Biochemist: The target is a DUF3768 domain-containing protein from Hyphomicrobiales, and the binder is a nanobody. Structures and binding effects here are all computed predictions; nothing was measured. Numbering is sequential along each chain.
Target sequence: MVLSQSSDHQRKIAILNDAFRSTFLCGSVCVTAGVHLLGNGFVKAALLAVRDFDRFEDANDPYDEHDFGSLVVLERKLFWKIDYYDPSMTHGSEDPANGEITRRVLTVMLAEEY
Starting nanobody sequence: EVQLVESGGGLVQPGGSLRLSCAASGGTLSSSLVGWFRQAPGKEREFVAAIDTSSGLAAYADSVKGRFTISADNSKNTAYLQMNSLKPEDTAVYYCAKLLNSDSVDWGQGTLVTVSS

This is the structural model for those sequences.
């Protein structure tokens, strides 16, 4: 029963992350300077590929939170990640499943920047 | 590509209830993530609720927790949003979307909910 509640909490975080990642609604999306320098066309392609990302597996998502992924866009390997902050954006969120106290930031970066 | 049609919107007084439906065709809602979003005039579209149709587990925006319930009936290929204790700030066009297992987000055309005395 305790493990079931913990697993449900993690899956609720994943639902919130998937909804944010697939729509870019209810959070902030940014790209690193390295991604930005590859041009607006590349940035647009990268953001579209992140929206479509669905390859979460035990090896790359062991806690089933859907907060990180890697992909290749126009021959460049990228990472994306979602970070959870408190409303002041100075500390981590106390509970990522609680949107009132959580500010989500999705960042897209080149793999060599990670 | 799945086609989504929202229905059930309308005018309701504060404290009232509405049930929205999201019927899918040309594809299935099973084994998917289905969400409800809303957009008030002049504002960005915001998350309301989502359900994993294989597990039945749901997540909600804090502003609607305890008042709204998302559900899905895979045999009818339909998702629902039960909205209780409605407030004027719930006034918006409500959209359903299939969020995963497609090349892009599949959105419905929206149904208007107006909460006003």
């Amino acid at each position: 029963m305790v493990l079931s509640q913990s697993s449900d909490h993690q899956r609720k975080i994943a639902i919130l992350n998937d909804a944010f990642r697939s729509t870019f609604l209810c959070g902030s999306v940014c790209v690193t300077a390295g991604v930005h320098l590859l041009g607006n066309g590349f940035v647009k392609a990268a953001l579209l590929a992140v929206r479509d990302f669905d390859r979460f597996e035990d090896a790359n998502d062991p806690y089933d939170e859907h907060d990180f992924g890697s992909l290749v866009v126009l021959e460049r390997k990228l990472f994306w990640k979602i970070d959870y902050y408190d409303p002041s954006m100075t500390h981590g969120s106390e509970d990522p499943a609680n949107g009132e106290i959580t500010r989500r930031v999705l960042t897209v970066m080149l793999a060599e920047e990670y | 590509e799945v086609q989504l049609v929202e229905s059930g919107g309308g005018l309701v007084q504060p404290g009232g209830s509405l049930r929205l439906s999201c019927a899918a065709s040309g594809g299935t809602l099973s084994s998917s993530l289905v969400g409800w979003f809303r957009q008030a005039p002049g504002k960005e579209r915001e998350f309301v609720a989502a359900i994993d149709t294989s597990s039945g587990l749901a997540a909600y925006a804090d502003s609607v927790k305890g008042r709204f319930t998302i559900s899905a009936d895979n045999s009818k290929n339909t998702a629902y949003l039960q909205m209780n204790s409605l407030k004027p700030e719930d006034t918006a066009v409500y959209y359903c979307a299939k969020l995963l297992n497609s090349d892009s987000v599949d959105w419905g055309q929206g149904t208007l909910v107006t909460v006003s005395s």
The first design pairs L to K at position 33, in CDR1, with A to M at position 50, in CDR2. L33 packs against the target's I15 and D18, while A50 only grazes I15. Characterise the binding outcome.

Structural biologist: Strongly impaired binding is predicted, so the starting design remains the current lead. The model finds no reliable placement for this version, leaving no new contacts to read. Plausibly, a charged lysine is a poor replacement for a greasy leucine beside I15, but the pair can't be separated.

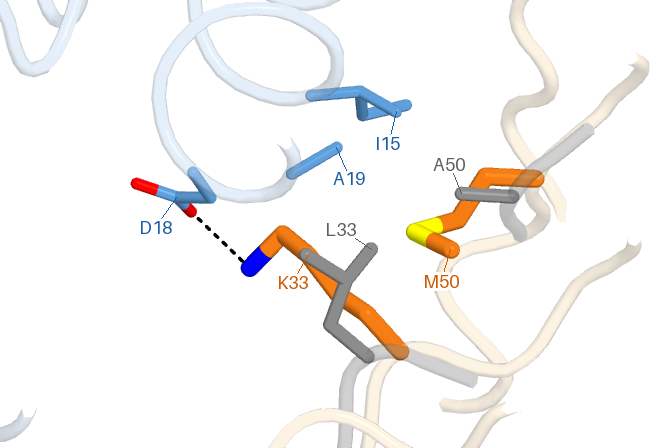
Close-up of L to K at position 33 and A to M at position 50, with old side chains gray, new ones orange, and the target's I15, D18 and A19 blue. These views use one predicted model apiece and draw its polar contacts as dashes; the text goes by what most predictions agree on, which may be fewer bonds.

Biochemist: Next, two CDR2 mutations: D to E at position 52 and L to V at position 57. D52 makes only slight contact with the target's I15; L57 packs on D8, R11, K12 and I15. Should this pair be avoided?

Structural biologist: No, it is predicted to improve binding, and both mutations carry forward in the new current lead. E52 now forms a salt bridge with the target's R11 and packs on I15. V57 keeps R11 and I15 but gives up D8 and K12, and the neighbouring A59 picks up K12. The new charge pairing may help, though neither mutation can claim the gain alone.

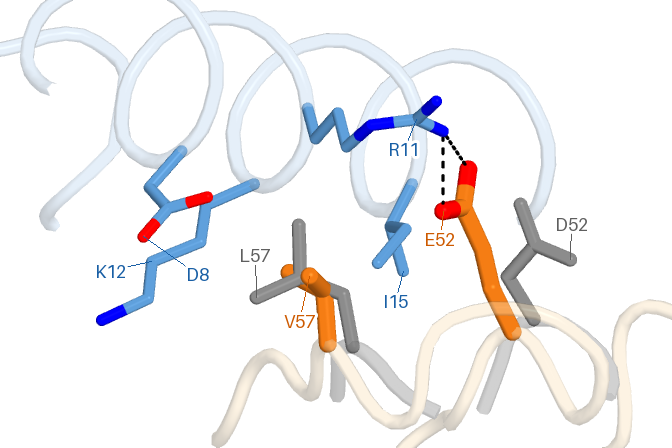
Close-up of L to V at position 57 and D to E at position 52, with the target's D8, R11, K12 and I15.

Biochemist: Staying in CDR2, take A to N at position 50 with A to H at position 59. A50 brushes I15, and A59 packs on the target's K12, I15 and L16. Would these tighten or loosen the grip on the target?

Structural biologist: Loosen it, by a wide margin, according to the prediction. The current lead stays. No dependable pose emerges, so the contacts can't say why. My inference is that larger, polar side chains suit this snug, partly greasy patch badly.

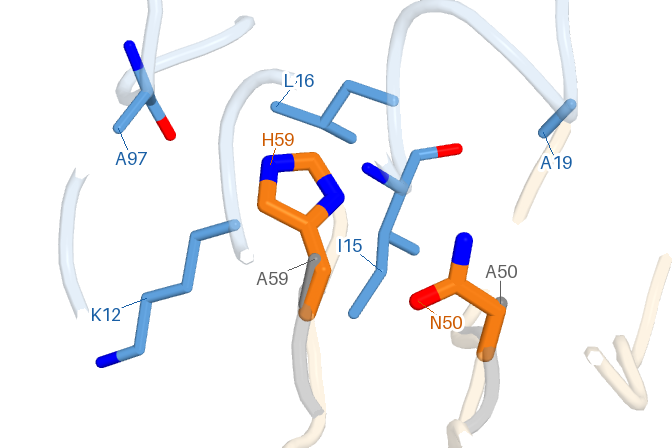
Close-up of A to H at position 59 and A to N at position 50, laid onto the earlier design's pose, with the target's K12, I15, L16, A19 and A97.

Biochemist: What about V to D at position 57 plus A to L at position 59? V57 packs on the target's R11 and I15, and A59 on K12, I15 and L16. Does the pair render the binder less effective?

Structural biologist: Yes, much less effective in the predictions, and the current lead is kept. Again the modelled placement is too uncertain to interpret. Aspartate could in principle attract R11, but it also puts a charge against I15, and leucine adds bulk at 59. Either could be at fault.

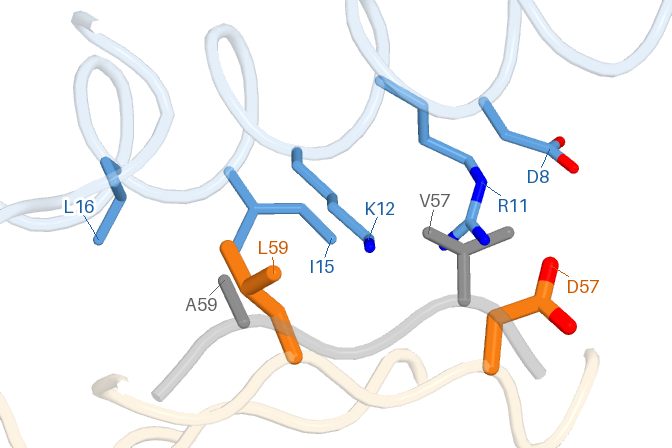
Close-up of A to L at position 59 and V to D at position 57, with the target's D8, R11, K12, I15 and L16.

Biochemist: Now E to Q at position 52 and A to Y at position 58, both in CDR2. E52 holds the salt bridge to R11 and packs on I15; A58 lightly touches K12 and I15. After these mutations, does the binder bind more or less avidly?

Structural biologist: Less avidly, it is predicted, so neither mutation is kept. Q52 loses the salt bridge and merely skims I15. Y58 gains nothing over alanine despite its size, and A59 loses its packing on K12. Loss of the charge at 52 is a reasonable suspect, not a proven one.

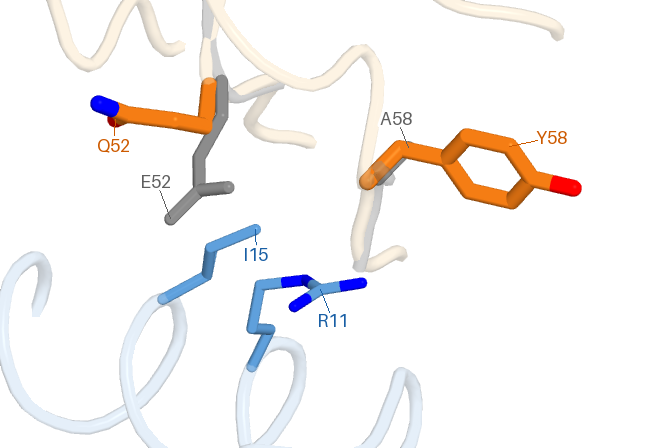
Close-up of E to Q at position 52 and A to Y at position 58, with the target's R11 and I15.

Biochemist: The next design has A to W at position 59 and, in CDR3, L to Y at position 100. A59 packs on K12, I15 and L16, and L100 on the target's D18. Characterise the binding outcome.

Structural biologist: Severely impaired binding, as predicted; the current lead stands. The model can't place the complex with confidence. Tryptophan is far larger than alanine, so crowding at 59 is a fair guess, with the tyrosine's share unknown.

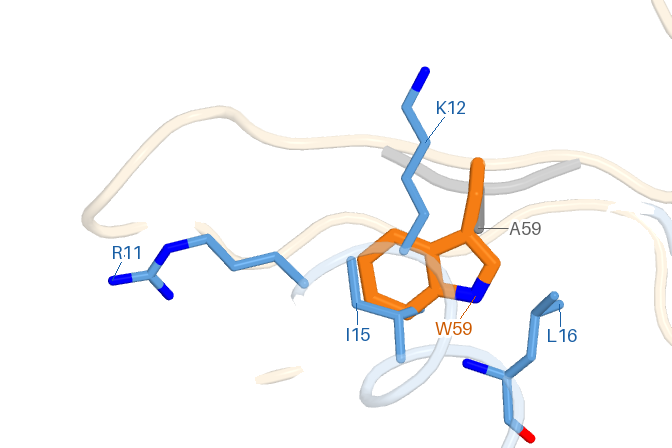
Close-up of A to W at position 59, laid onto the earlier design's pose, with the target's R11, K12, I15 and L16.

Biochemist: Consider A to Y at position 59 with L to F at position 99, in CDR3. A59 has the same three contacts, and L99 packs on the target's A19. Should this be avoided?

Structural biologist: Yes, predicted binding drops sharply, and the current lead is unchanged. There is no trustworthy pose to examine. Both new side chains are bulky aromatics, so poor fit is the likely theme, but which one matters more is unclear.

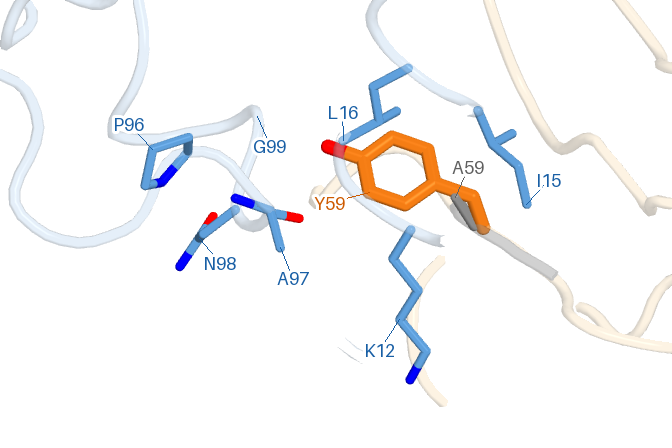
Close-up of A to Y at position 59, laid onto the earlier design's pose, with the target's K12, I15, L16, P96, A97, N98 and G99.

Biochemist: Two CDR3 mutations: D to Y at position 103 and V to N at position 105. D103 sits near the target's D52, like charge facing like, and V105 packs on S22. Would they tighten or loosen the grip?

Structural biologist: Neither, by the prediction; binding looks about the same, and the current lead is retained. Y103 removes the like-charge pairing but makes only slight contact with D52. N105 still packs on S22 and its side chain adds a hydrogen bond to that residue's backbone. That polar gain apparently buys little overall.

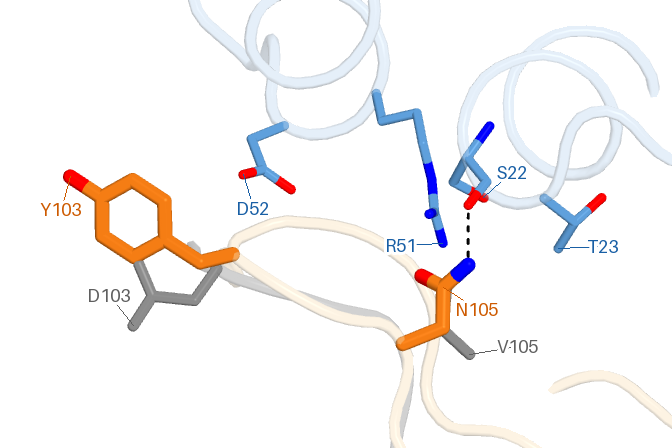
Close-up of V to N at position 105 and D to Y at position 103, with the target's S22, T23, R51 and D52.

Biochemist: Back to CDR1 for L to F at position 33, joined by E to N at position 52. L33 packs on I15 and D18; E52 bridges to R11 and packs on I15. Does this render the binder less effective?

Structural biologist: Yes, far less effective, the model predicts, and the current lead holds. No pose is reliable enough to give new contacts. Asparagine can't supply glutamate's charge for R11, and phenylalanine is bulkier than leucine, so both are candidates.

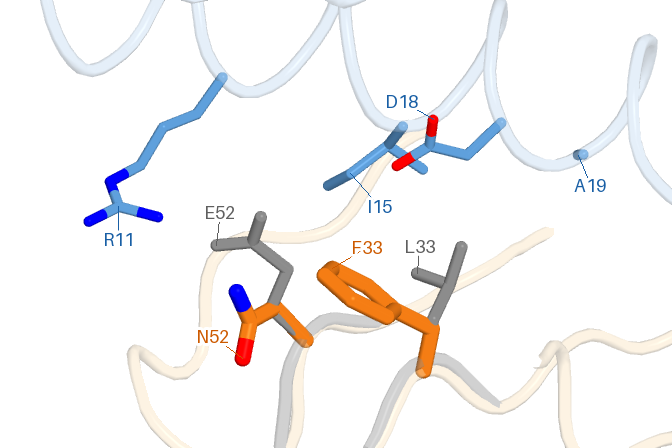
Close-up of L to F at position 33 and E to N at position 52, laid onto the earlier design's pose, with the target's R11, I15, D18 and A19.

Biochemist: Then E to D at position 52 with N to S at position 101, in CDR3. E52 has its salt bridge and I15 packing, and N101 grazes the target's D52. After this, is binding more or less avid?

Structural biologist: Apparently neither; predicted binding is about level, and the current lead stays. D52 of the binder loses the salt bridge and only touches I15 lightly, while S101 behaves like N101. So the bridge itself may not be decisive. Aspartate does at least keep the negative charge near R11.

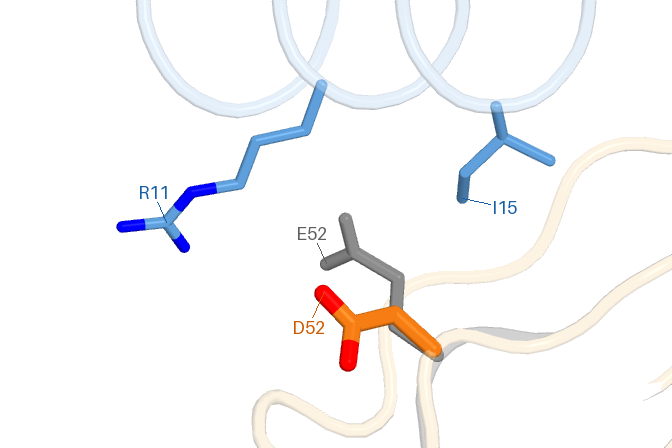
Close-up of E to D at position 52, with the target's R11 and I15.

Biochemist: Next come S to K at position 55, in CDR2, and L to F at position 99. S55 just reaches R11, and L99 packs on A19. Characterise the binding outcome.

Structural biologist: Greatly impaired binding is predicted, so the current lead is kept. F99 actually packs more widely, on A19, S22 and T23, but the framework residue F37 loses T23. K55 places a positive charge near the positive R11, and that repulsion is a likely contributor.

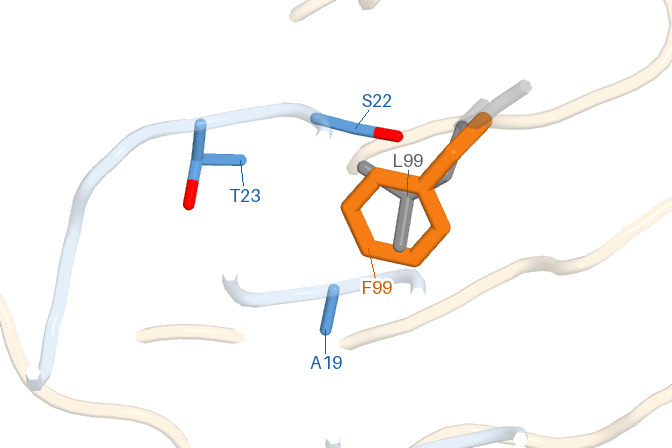
Close-up of L to F at position 99, with the target's A19, S22 and T23.

Biochemist: In CDR2 again: A to P at position 50 and S to G at position 55. Both original residues make only marginal contact, A50 with I15 and S55 with R11. Should they be avoided?

Structural biologist: Yes, as a pair; the predicted loss is large and the current lead remains. The pose is unreliable, and such faint original contacts don't explain the drop. Proline stiffens a backbone and glycine loosens it, so a disturbed loop is one possibility.

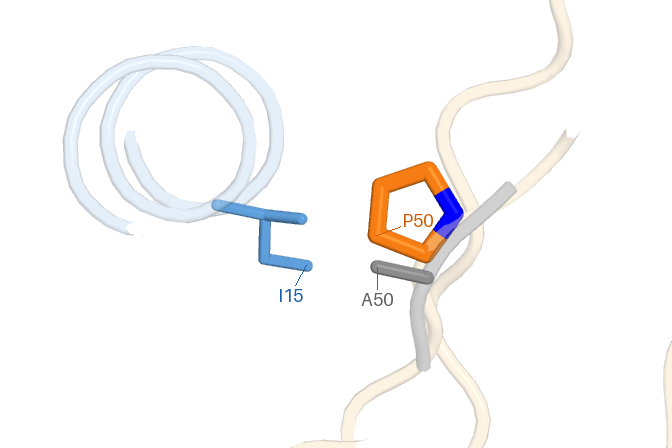
Close-up of A to P at position 50, with the target's I15.

Biochemist: S to F at position 55 and L to I at position 100 follow. S55 grazes R11, and L100 packs on D18. Would they tighten or loosen the grip?

Structural biologist: Loosen it considerably, by prediction, and the current lead is unaltered. The complex can't be placed confidently. Phenylalanine is much the bigger change, so its bulk is the easier suspect, but isoleucine isn't cleared.

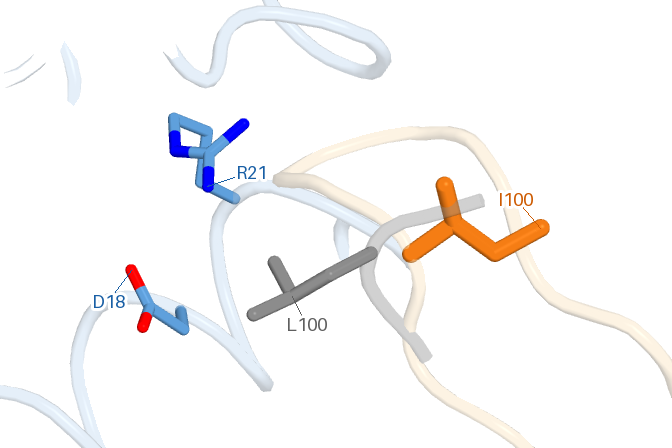
Close-up of L to I at position 100, laid onto the earlier design's pose, with the target's D18 and R21.

Biochemist: Now leucine twice: A to L at position 50 and A to L at position 59. A50 brushes I15, while A59 packs on K12, I15 and L16. Does that make the binder less effective?

Structural biologist: Yes, much less so in the predictions; the current lead persists. No convincing pose results. Since leucine is greasy like its surroundings, size rather than polarity seems the likelier problem.

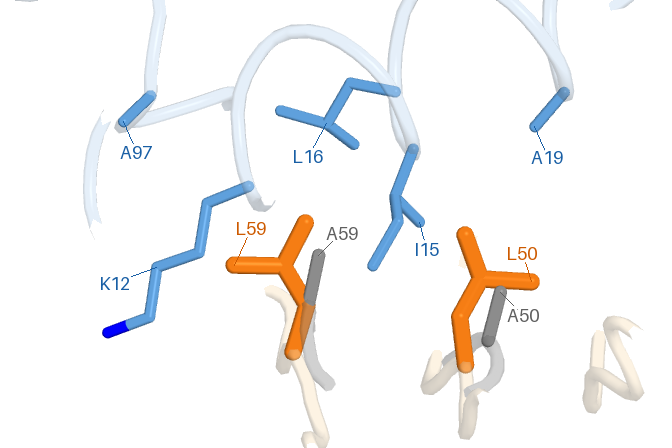
Close-up of A to L at positions 59 and 50, with the target's K12, I15, L16, A19 and A97.

Biochemist: In CDR3, D to S at position 103 comes with S to G at position 104. D103 lies near the target's D52 with the same charge, and S104 lightly touches D52. Is binding more or less avid afterwards?

Structural biologist: More avid, it is predicted, and both mutations join the current lead. S103 now skims the target's R51, and G104 skims R51 and D52. Relief of the like-charge clash may help, but tyrosine at 103 removed that charge too, without a gain, so it can't be the full story.

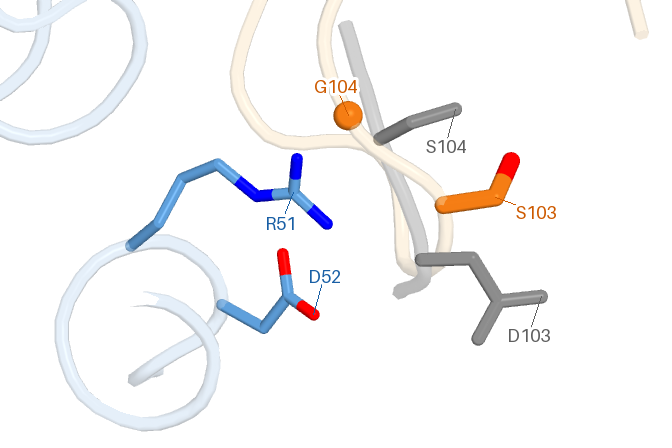
Close-up of D to S at position 103 and S to G at position 104, with the target's R51 and D52.

Biochemist: On that new lead, try V to L at position 57 and A to G at position 58. V57 packs on R11 and I15; A58 makes slight contact with K12 and I15. Characterise the binding outcome.

Structural biologist: Impaired binding, the model predicts, so the current lead keeps V57 and A58. L57 packs on R11, K12 and I15, G58 touches only K12, and the framework residue D62 gains packing on N98. Those contacts don't account for the loss.

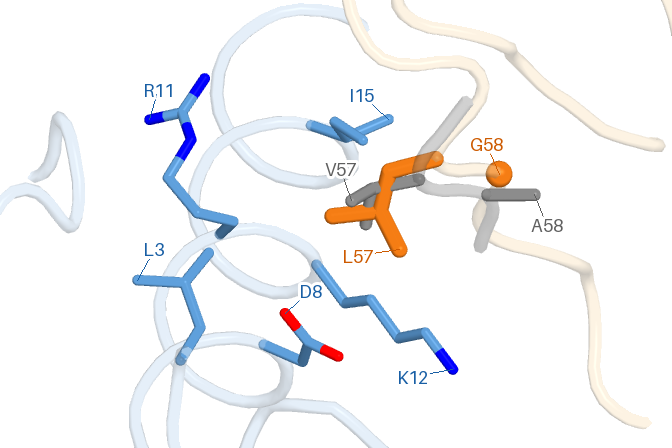
Close-up of V to L at position 57 and A to G at position 58, with the target's L3, D8, R11, K12 and I15.

Biochemist: And L to V at position 33 with L to Y at position 99? In this lead L33 packs on I15 and L99 on A19. Should the pair be avoided?

Structural biologist: Yes, predicted binding falls. Y99 packs on D18, A19 and S22, and its side chain hydrogen-bonds to the backbone of I15. Yet V33 barely meets I15, and A59 loses K12. The smaller valine probably fills the space at I15 less well, which may outweigh the tyrosine's gains.

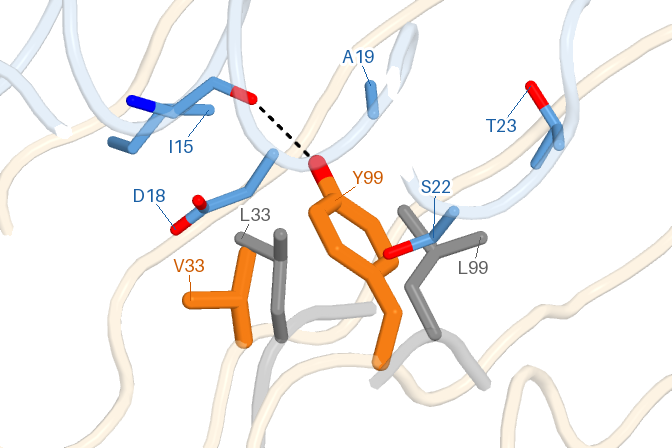
Close-up of L to Y at position 99 and L to V at position 33, with the target's I15, D18, A19, S22 and T23.

Biochemist: Which design stands as the overall best?

Structural biologist: The one carrying D52E, L57V, D103S and S104G. It is predicted to bind far better than the start, with moderate confidence in its modelled interface.
Best design sequence: EVQLVESGGGLVQPGGSLRLSCAASGGTLSSSLVGWFRQAPGKEREFVAAIETSSGVAAYADSVKGRFTISADNSKNTAYLQMNSLKPEDTAVYYCAKLLNSSGVDWGQGTLVTVSS

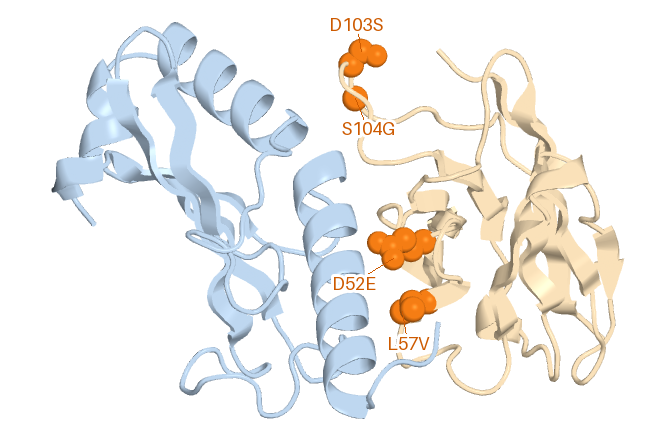
The whole final complex, target pale blue and binder pale orange, with the side chains that differ from the start as orange spheres.

Biochemist: So what does this target want from a binder?

Structural biologist: The predictions favor a compact, mostly greasy surface against the helix around I15, L16 and A19. Keep leucine at 33, 99 and 100; every replacement tried came in a losing pair. Keep alanine at 59, where histidine, leucine, tryptophan and tyrosine all coincided with large losses, and at 50, where no substitute fared well. Valine suits 57, though leucine's deficit there is tied up with other mutations. Near R11, an acid at 52 looks best: glutamate or aspartate holds up, while glutamine and asparagine appeared in weaker designs. Leave serine at 55, and above all avoid a positive charge there. Facing the target's D52, small uncharged residues at 103 and 104 are favored as a pair. At 105, valine and asparagine seem interchangeable. Finally, extra contacts alone are a poor guide, as the aromatic swaps at 99 show. Since the mutations were paired, each of these preferences is provisional.